Target, an ABM domain-containing protein: MYLYVVKWNIHPDKLDAYLNWLNGVIPRTLGIPGVVEFRGYRGLLGASQIVATYEFASLLDWSAWFTHEDNQKVLSELYGVSLNAVGELWGPSPAVPAPIRPGK

Starting nanobody binder, numbered sequentially: QWQLVESGGGLVQAGGSLRLSCTASGFTFPPDIMGWYRQTAGNEREWVALITSDGSTEYADSVKGRFTISRDNAKNTVYLQMNSLKPEDTAVYYCTALVWDGRRLGHRYWGQGTPVTVSS

The two are predicted to dock like this:
């Protein structure tokens, strides 16, 4: 499984624009095939106020999703309503290839 | 500034072979992921193969066992060896690069495309 992680802060001078943008974002990104799971997080400690994660079964599935015109437009719009936006793509660790659940 | 230059396309009979090349230049860092996608006359787009900087490869099911992607880091060049070509492989093939330059979301780049026609 591959994880695309997007982190950002809301632009303090563009809150209304950000909230309007946010209202339509999830259907636009999840309307594109390939996403196995989407999660949103709020920052409680650290540099980023918002984290979103997109999980993919393969690198090809992520690449098709990432480069799709609708998703590229969403990512471009994010630059306009956020600060310090960054994306990361994480692949399986050879040392920890499967999840470990403690207490089993 | 940056460039992706494809070559190696053309006309070939079914069952034949072609080797596509794509040379990357003008990037601050070597591209993290390079690969190929194709677009048919019906505007269907398909990602056919990717290669990571550590050499990991992935292929679309439609090309597995027939196409091989490879990378020559000394030349900043990625290759697509296409064997056992079928008429359904007819498309414009685009080289792509995905680049991270620090605190960004990642950037996609692609070239002008190289046409491949497979006659039956």

All structures and mutation effects described here were computed predictions, not measurements.

The first variant made Arg104→Trp in the binder's CDR3, where arginine had rested against target Tyr79 and shared a backbone hydrogen bond with target Gly87. The calculation favored it, and it became the baseline. Tryptophan lay against target Leu75, Leu78, Tyr79 and Ala85, largely replacing binder Leu105 there, while binder Arg103 took over the Gly87 bond. Covering this hydrophobic patch with a large ring probably helped.

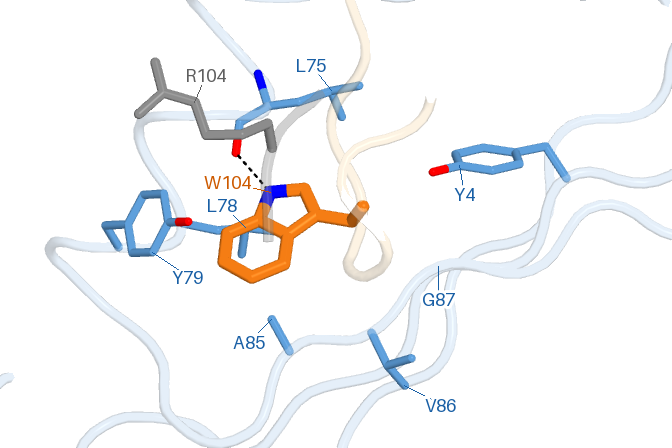
Arg104→Trp, with the old side chain gray, the new one orange, and target residues including Leu75, Leu78 and Tyr79 blue. Each close-up shows one of several predicted models, with close polar atoms joined by dashes; the text goes by what most predictions agree on, which may be fewer bonds.

Leu105→Tyr changed the neighboring binder residue, which now touched target Leu75 and Ser76. It ranked far worse. The model could not place the binder reliably, so crowding by tyrosine was only a possible explanation.

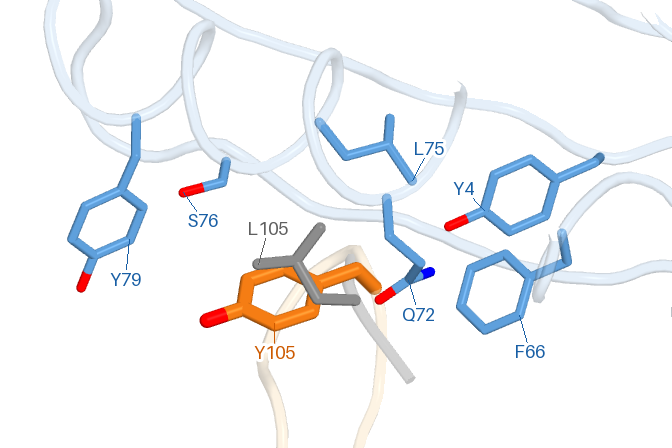
Leu105→Tyr beside target Leu75, Ser76 and Tyr79.

Asp32→Asn, Glu58→Asp, Trp104→Arg and Arg108→Leu came together. Binder Asp32 had no stable contact, Glu58 in CDR2 bonded to target Tyr2 and the Leu59 and Leu60 backbone, Trp104 covered the hydrophobic patch, and Arg108 bonded to target Ser63 and Thr67. The combination ranked better and became the baseline. Binder Asp58 kept both backbone bonds and traded Tyr2 for target Ser58, while Leu108 lay against Thr67. Arg104 recovered the Gly87 bond, and Leu105 returned to the patch. A short carboxylate plausibly suited the helix beginning at Leu59, since helix starts expose backbone NH groups, but no single mutation could be credited.

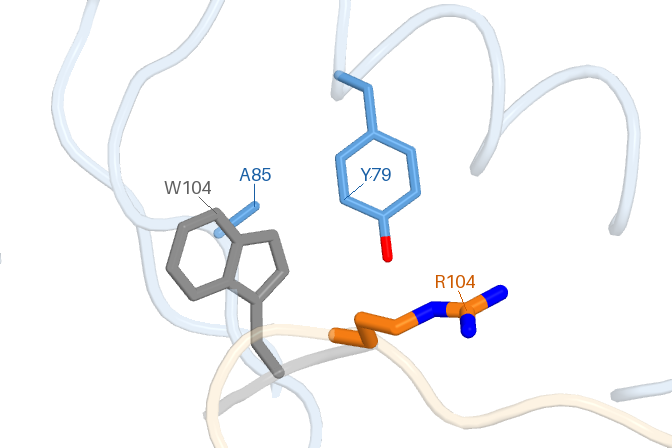
Trp104→Arg near target Tyr79 and Ala85.

Ser53→Arg altered a CDR2 residue with no lasting target contact. The ranking hardly moved. Arginine found no partner either, and the baseline was kept.

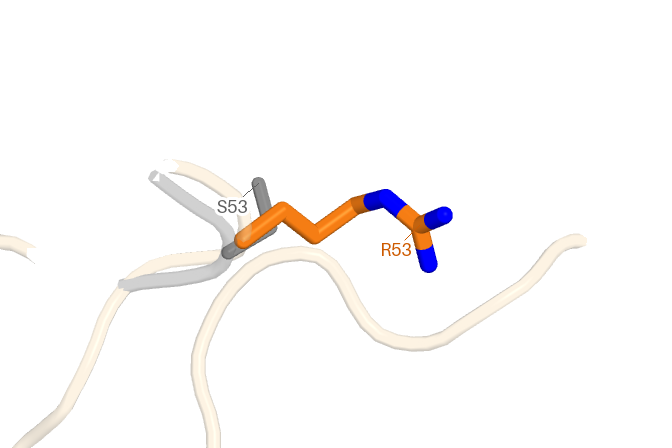
Ser53→Arg, with no target residue near enough to draw.

In CDR3, Leu98→Asn replaced a side chain resting on target Trp62. The calculation had no real preference, so leucine stayed. Asparagine still reached Trp62, suggesting that this contact tolerated a polar residue.

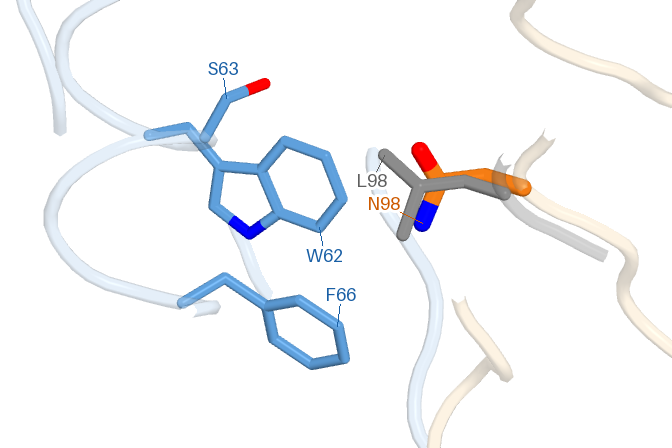
Leu98→Asn beside target Trp62, Ser63 and Phe66.

Gly102→Leu added a side chain where CDR3 had only grazed target Val86. By the model, this variant was less likely to bind. Leucine made no stable contact, and binder Leu105 lost its backbone bond to target Tyr79. New contacts by binder Trp100 and Arg104 apparently did not compensate.

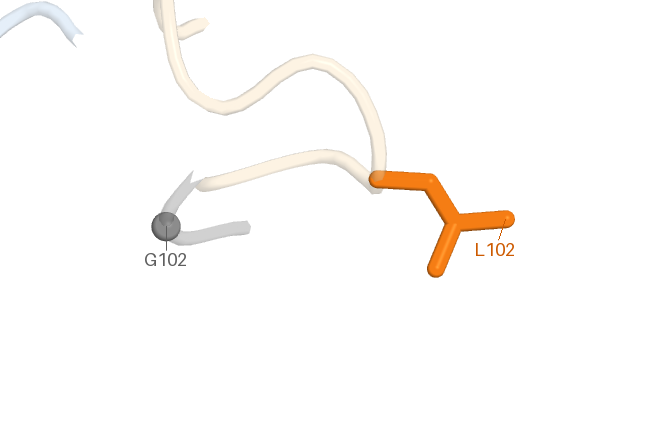
Gly102→Leu, with no target residue within drawing distance.

Asp58→Leu replaced the binder carboxylate bonded to target Ser58 and the Leu59 and Leu60 backbone. It was strongly disfavored, and no dependable pose emerged. Although similar in shape to aspartate, leucine has no side-chain hydrogen-bond acceptor, which probably cost the binder an anchor.

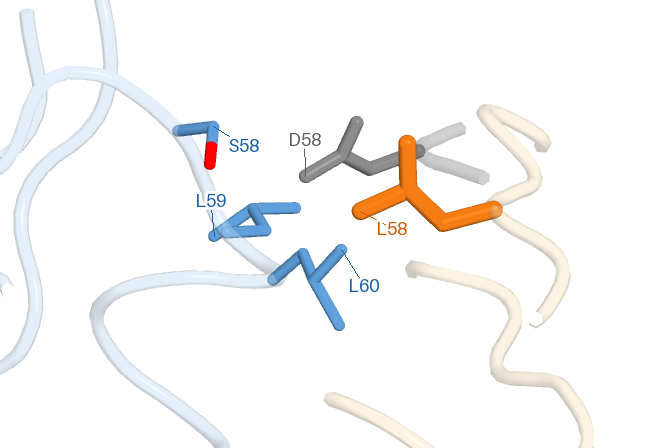
Binder Asp58→Leu beside target Ser58, Leu59 and Leu60.

The next variant combined Leu50→Gly, Arg104→Gln, Leu105→Tyr and Gly106→Leu. Binder Leu50 had touched target Leu59 and Leu60, Arg104 paired with Gly87, and Gly106 brushed Phe66. Leu105 sat against target Leu75, Tyr79, Ala85 and Val86, its backbone bonded to Tyr4 and Tyr79. The set ranked far worse, with no reliable binding geometry. Tyrosine at 105 was a suspect from its earlier result, though the baseline had since changed.

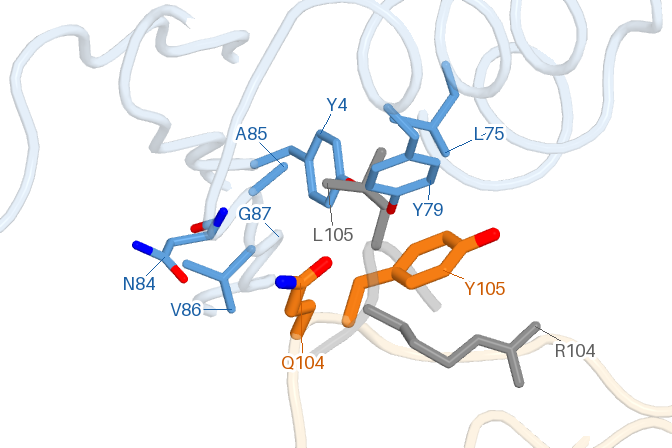
Leu105→Tyr and Arg104→Gln near target Tyr4, Tyr79 and Gly87.

Leu50→Tyr, Asp58→Met, Arg103→Trp and Leu105→Val changed two binder contacts with target Leu59 and Leu60, an arginine skimming target Tyr79, Ala85 and Val86, and the leucine in the hydrophobic patch. Binding became far less likely, by the model, and the pose was uncertain. Losing the carboxylate may have been enough, as with Asp58→Leu.

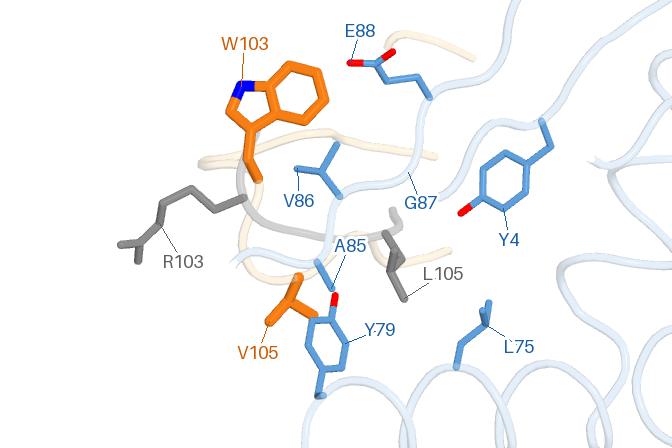
Leu105→Val and Arg103→Trp near target Tyr79, Ala85 and Val86.

Another variant joined Thr52→Ile, at a glancing contact with target Leu59, to Asp58→Gln at the helix start, Arg104→Gly at the Gly87 pairing and Leu105→Ile in the patch. The calculation heavily disfavored it. Gly104 kept the pairing, but Gln58 lacked the bonds to target Ser58 and Leu60, Ile105 lost target Tyr4, Ala85 and Val86, and binder Trp100 lost its bond to Gly87. Losses in both loops probably added up.

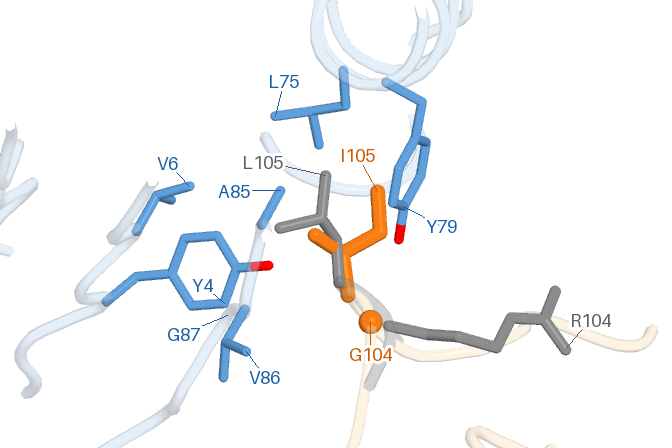
Leu105→Ile and Arg104→Gly near target Tyr4, Tyr79 and Gly87.

Leu50→Tyr, Leu98→Trp, Arg104→Trp and Leu105→Val replaced binder residues touching target Leu59 and Leu60, Trp62, Gly87 and the patch, respectively. This variant ranked far worse. Trp104 occupied the patch, Val105 shifted toward target Trp62 and Leu89, and Trp98 spread along the helix to Thr67. Meanwhile, binder Asp58 lost its bonds to target Ser58 and Leu59. The added bulk may have gained contacts at that anchor's expense.

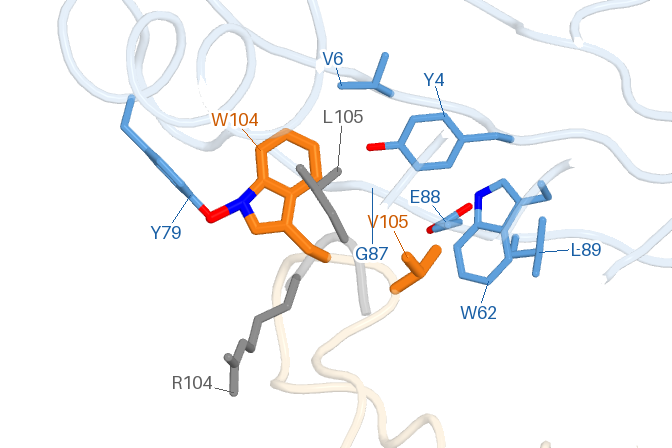
Leu105→Val and Arg104→Trp among target Trp62, Tyr79, Gly87 and Leu89.

Asp58→Asn, Trp100→Gln, Leu105→Pro and Gly106→Val altered the helix anchor, a bond to target Gly87, the patch contact and a light touch on target Phe66. The model judged binding much less likely. Gln100 preserved its bond and Val106 met Phe66, but Asn58 lacked the bonds to target Ser58 and Leu60, and Pro105 only touched Tyr79. Proline, which restricts the backbone and has no NH, plausibly contributed.

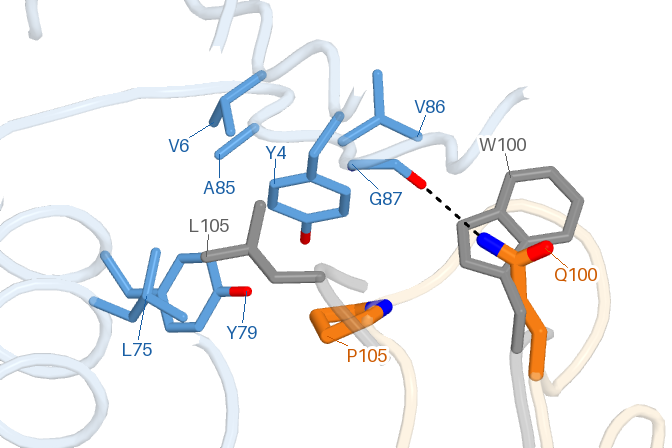
Leu105→Pro and Trp100→Gln near target Tyr4, Tyr79 and Gly87.

Leu108→Lys changed the CDR3 residue lying against target Thr67. It ranked worse. Lysine touched the same residue, so the contacts did not explain the drop, though a charge may have been unwelcome there.

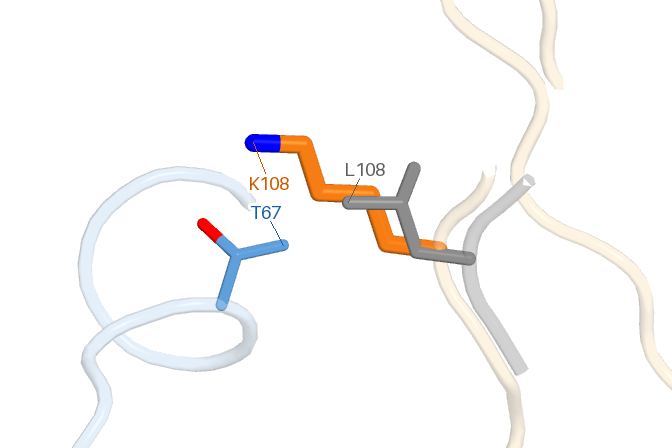
Leu108→Lys beside target Thr67.

Trp100→Phe exchanged the binder ring that hydrogen-bonded to the target Gly87 backbone. The variant ranked about level and was not adopted. Phenylalanine lay against target Tyr4, Trp62 and Gly87, and this packing perhaps offset the missing bond.

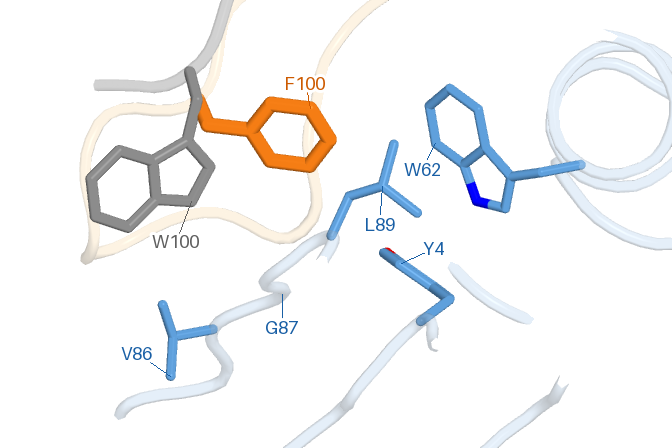
Trp100→Phe beside target Tyr4, Trp62 and Gly87.

Asp58→Glu, Leu98→Phe, Trp100→Phe and His107→Asn changed the helix anchor, the contacts with target Trp62 and Gly87, and a binder residue without a steady partner. The calculation was indifferent, and the baseline stood. Glu58 kept both backbone bonds but not the bond to target Ser58, both phenylalanines made broader contacts, and Asn107 found no partner. Gains and losses may have cancelled.

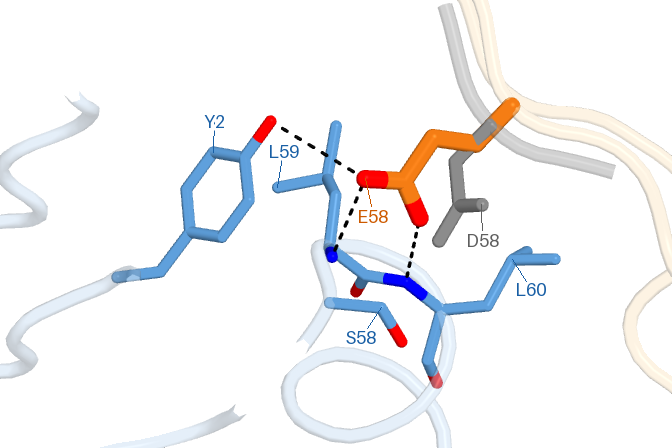
Binder Asp58→Glu near target Tyr2, Ser58, Leu59 and Leu60.

In CDR2, Leu50→Ile reshaped the side chain against target Leu59 and Leu60. Predicted binding was essentially unchanged, and leucine was retained. Isoleucine touched both residues, suggesting that either aliphatic shape would serve.

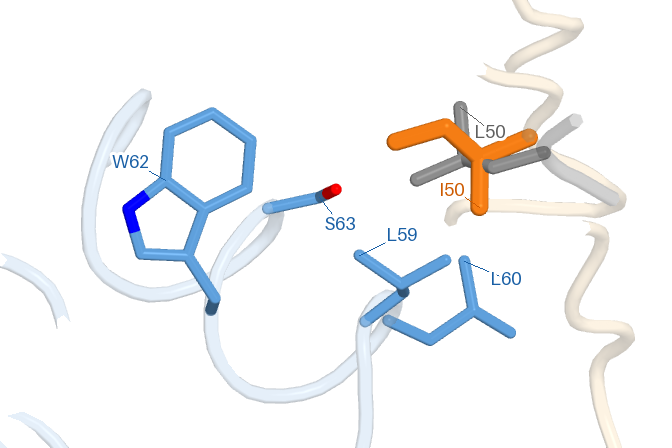
Leu50→Ile beside target Leu59 and Leu60.

Leu105→Val, now alone, shortened the binder side chain facing target Leu75, Tyr79, Ala85 and Val86. It ranked about the same and was not carried forward. Valine kept the backbone bonds to target Tyr4 and Tyr79 and touched Phe66, Leu75, Tyr79 and Gly87. The earlier sets containing it therefore probably suffered from their other mutations, or from the combination.

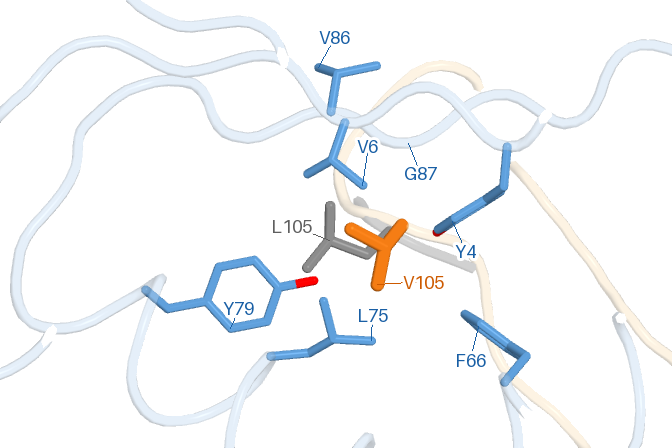
Leu105→Val among target Tyr4, Phe66, Leu75 and Tyr79.

Leu98→Phe was also tried alone, at the binder's contact with target Trp62. Favored by the calculation, it became the baseline. Phenylalanine kept Trp62 and added target Phe66. Reaching both aromatic rings, which neither the baseline leucine nor asparagine had done, was the likely benefit.

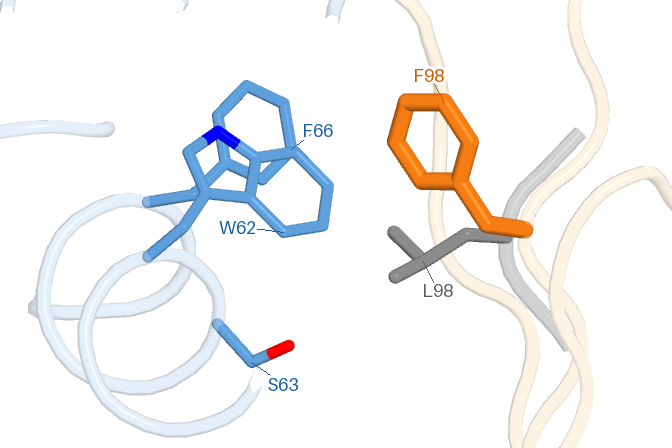
Leu98→Phe beside target Trp62, Ser63 and Phe66.

Gly102→Met changed the binder glycine that skimmed target Val86. The ranking held steady, and glycine stayed. Methionine made no lasting contact, and its tolerance suggested that leucine's earlier penalty did not reflect a strict need for glycine.

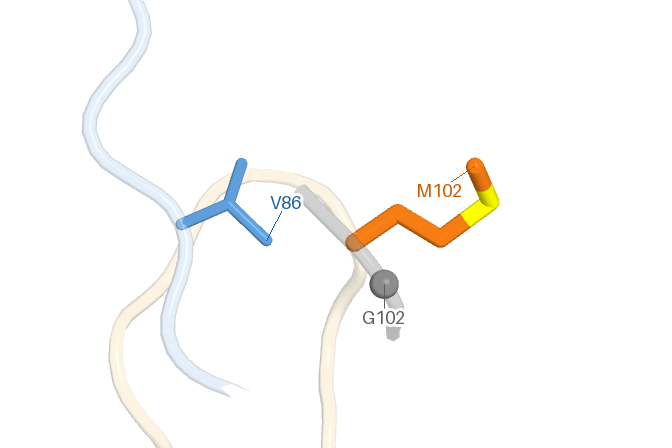
Gly102→Met near target Val86.

The best design carried Asp32→Asn, Glu58→Asp, Leu98→Phe and Arg108→Leu. It ranked far better than the starting nanobody, with moderate confidence in its predicted interface.

Final sequence: QWQLVESGGGLVQAGGSLRLSCTASGFTFPPNIMGWYRQTAGNEREWVALITSDGSTDYADSVKGRFTISRDNAKNTVYLQMNSLKPEDTAVYYCTAFVWDGRRLGHLYWGQGTPVTVSS

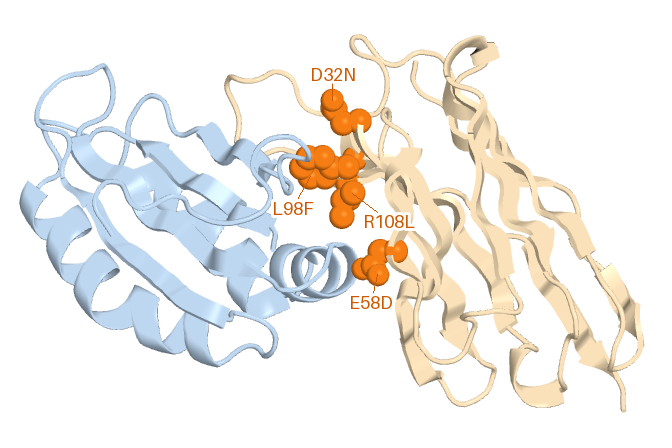
The whole final complex, with the target pale blue, the binder pale orange and side chains that differ from the start as orange spheres.

Overall, the predictions favored an acidic residue at binder position 58, bonded to the backbone of target Leu59 and Leu60. Aspartate served, and glutamate was tolerated in combination. Along that target helix they favored hydrophobic binder side chains: leucine or isoleucine at 50, phenylalanine at 98 against Trp62 and Phe66, and leucine over lysine at 108. Binder Ile33 and Trp47 also touched this helix but were never varied.

At the target's Leu75 and Tyr79 patch, the model accepted leucine or valine at binder position 105, with its backbone bonded to target Tyr4 and Tyr79. Beside target Gly87, it accepted tryptophan or phenylalanine at binder position 100, while position 104 paired through its backbone. Longer side chains at 53 and 102 gained nothing. The predictions argued against removing the carboxylate at 58, placing tyrosine at 105 or leucine at 102, and enlarging several interface residues at once.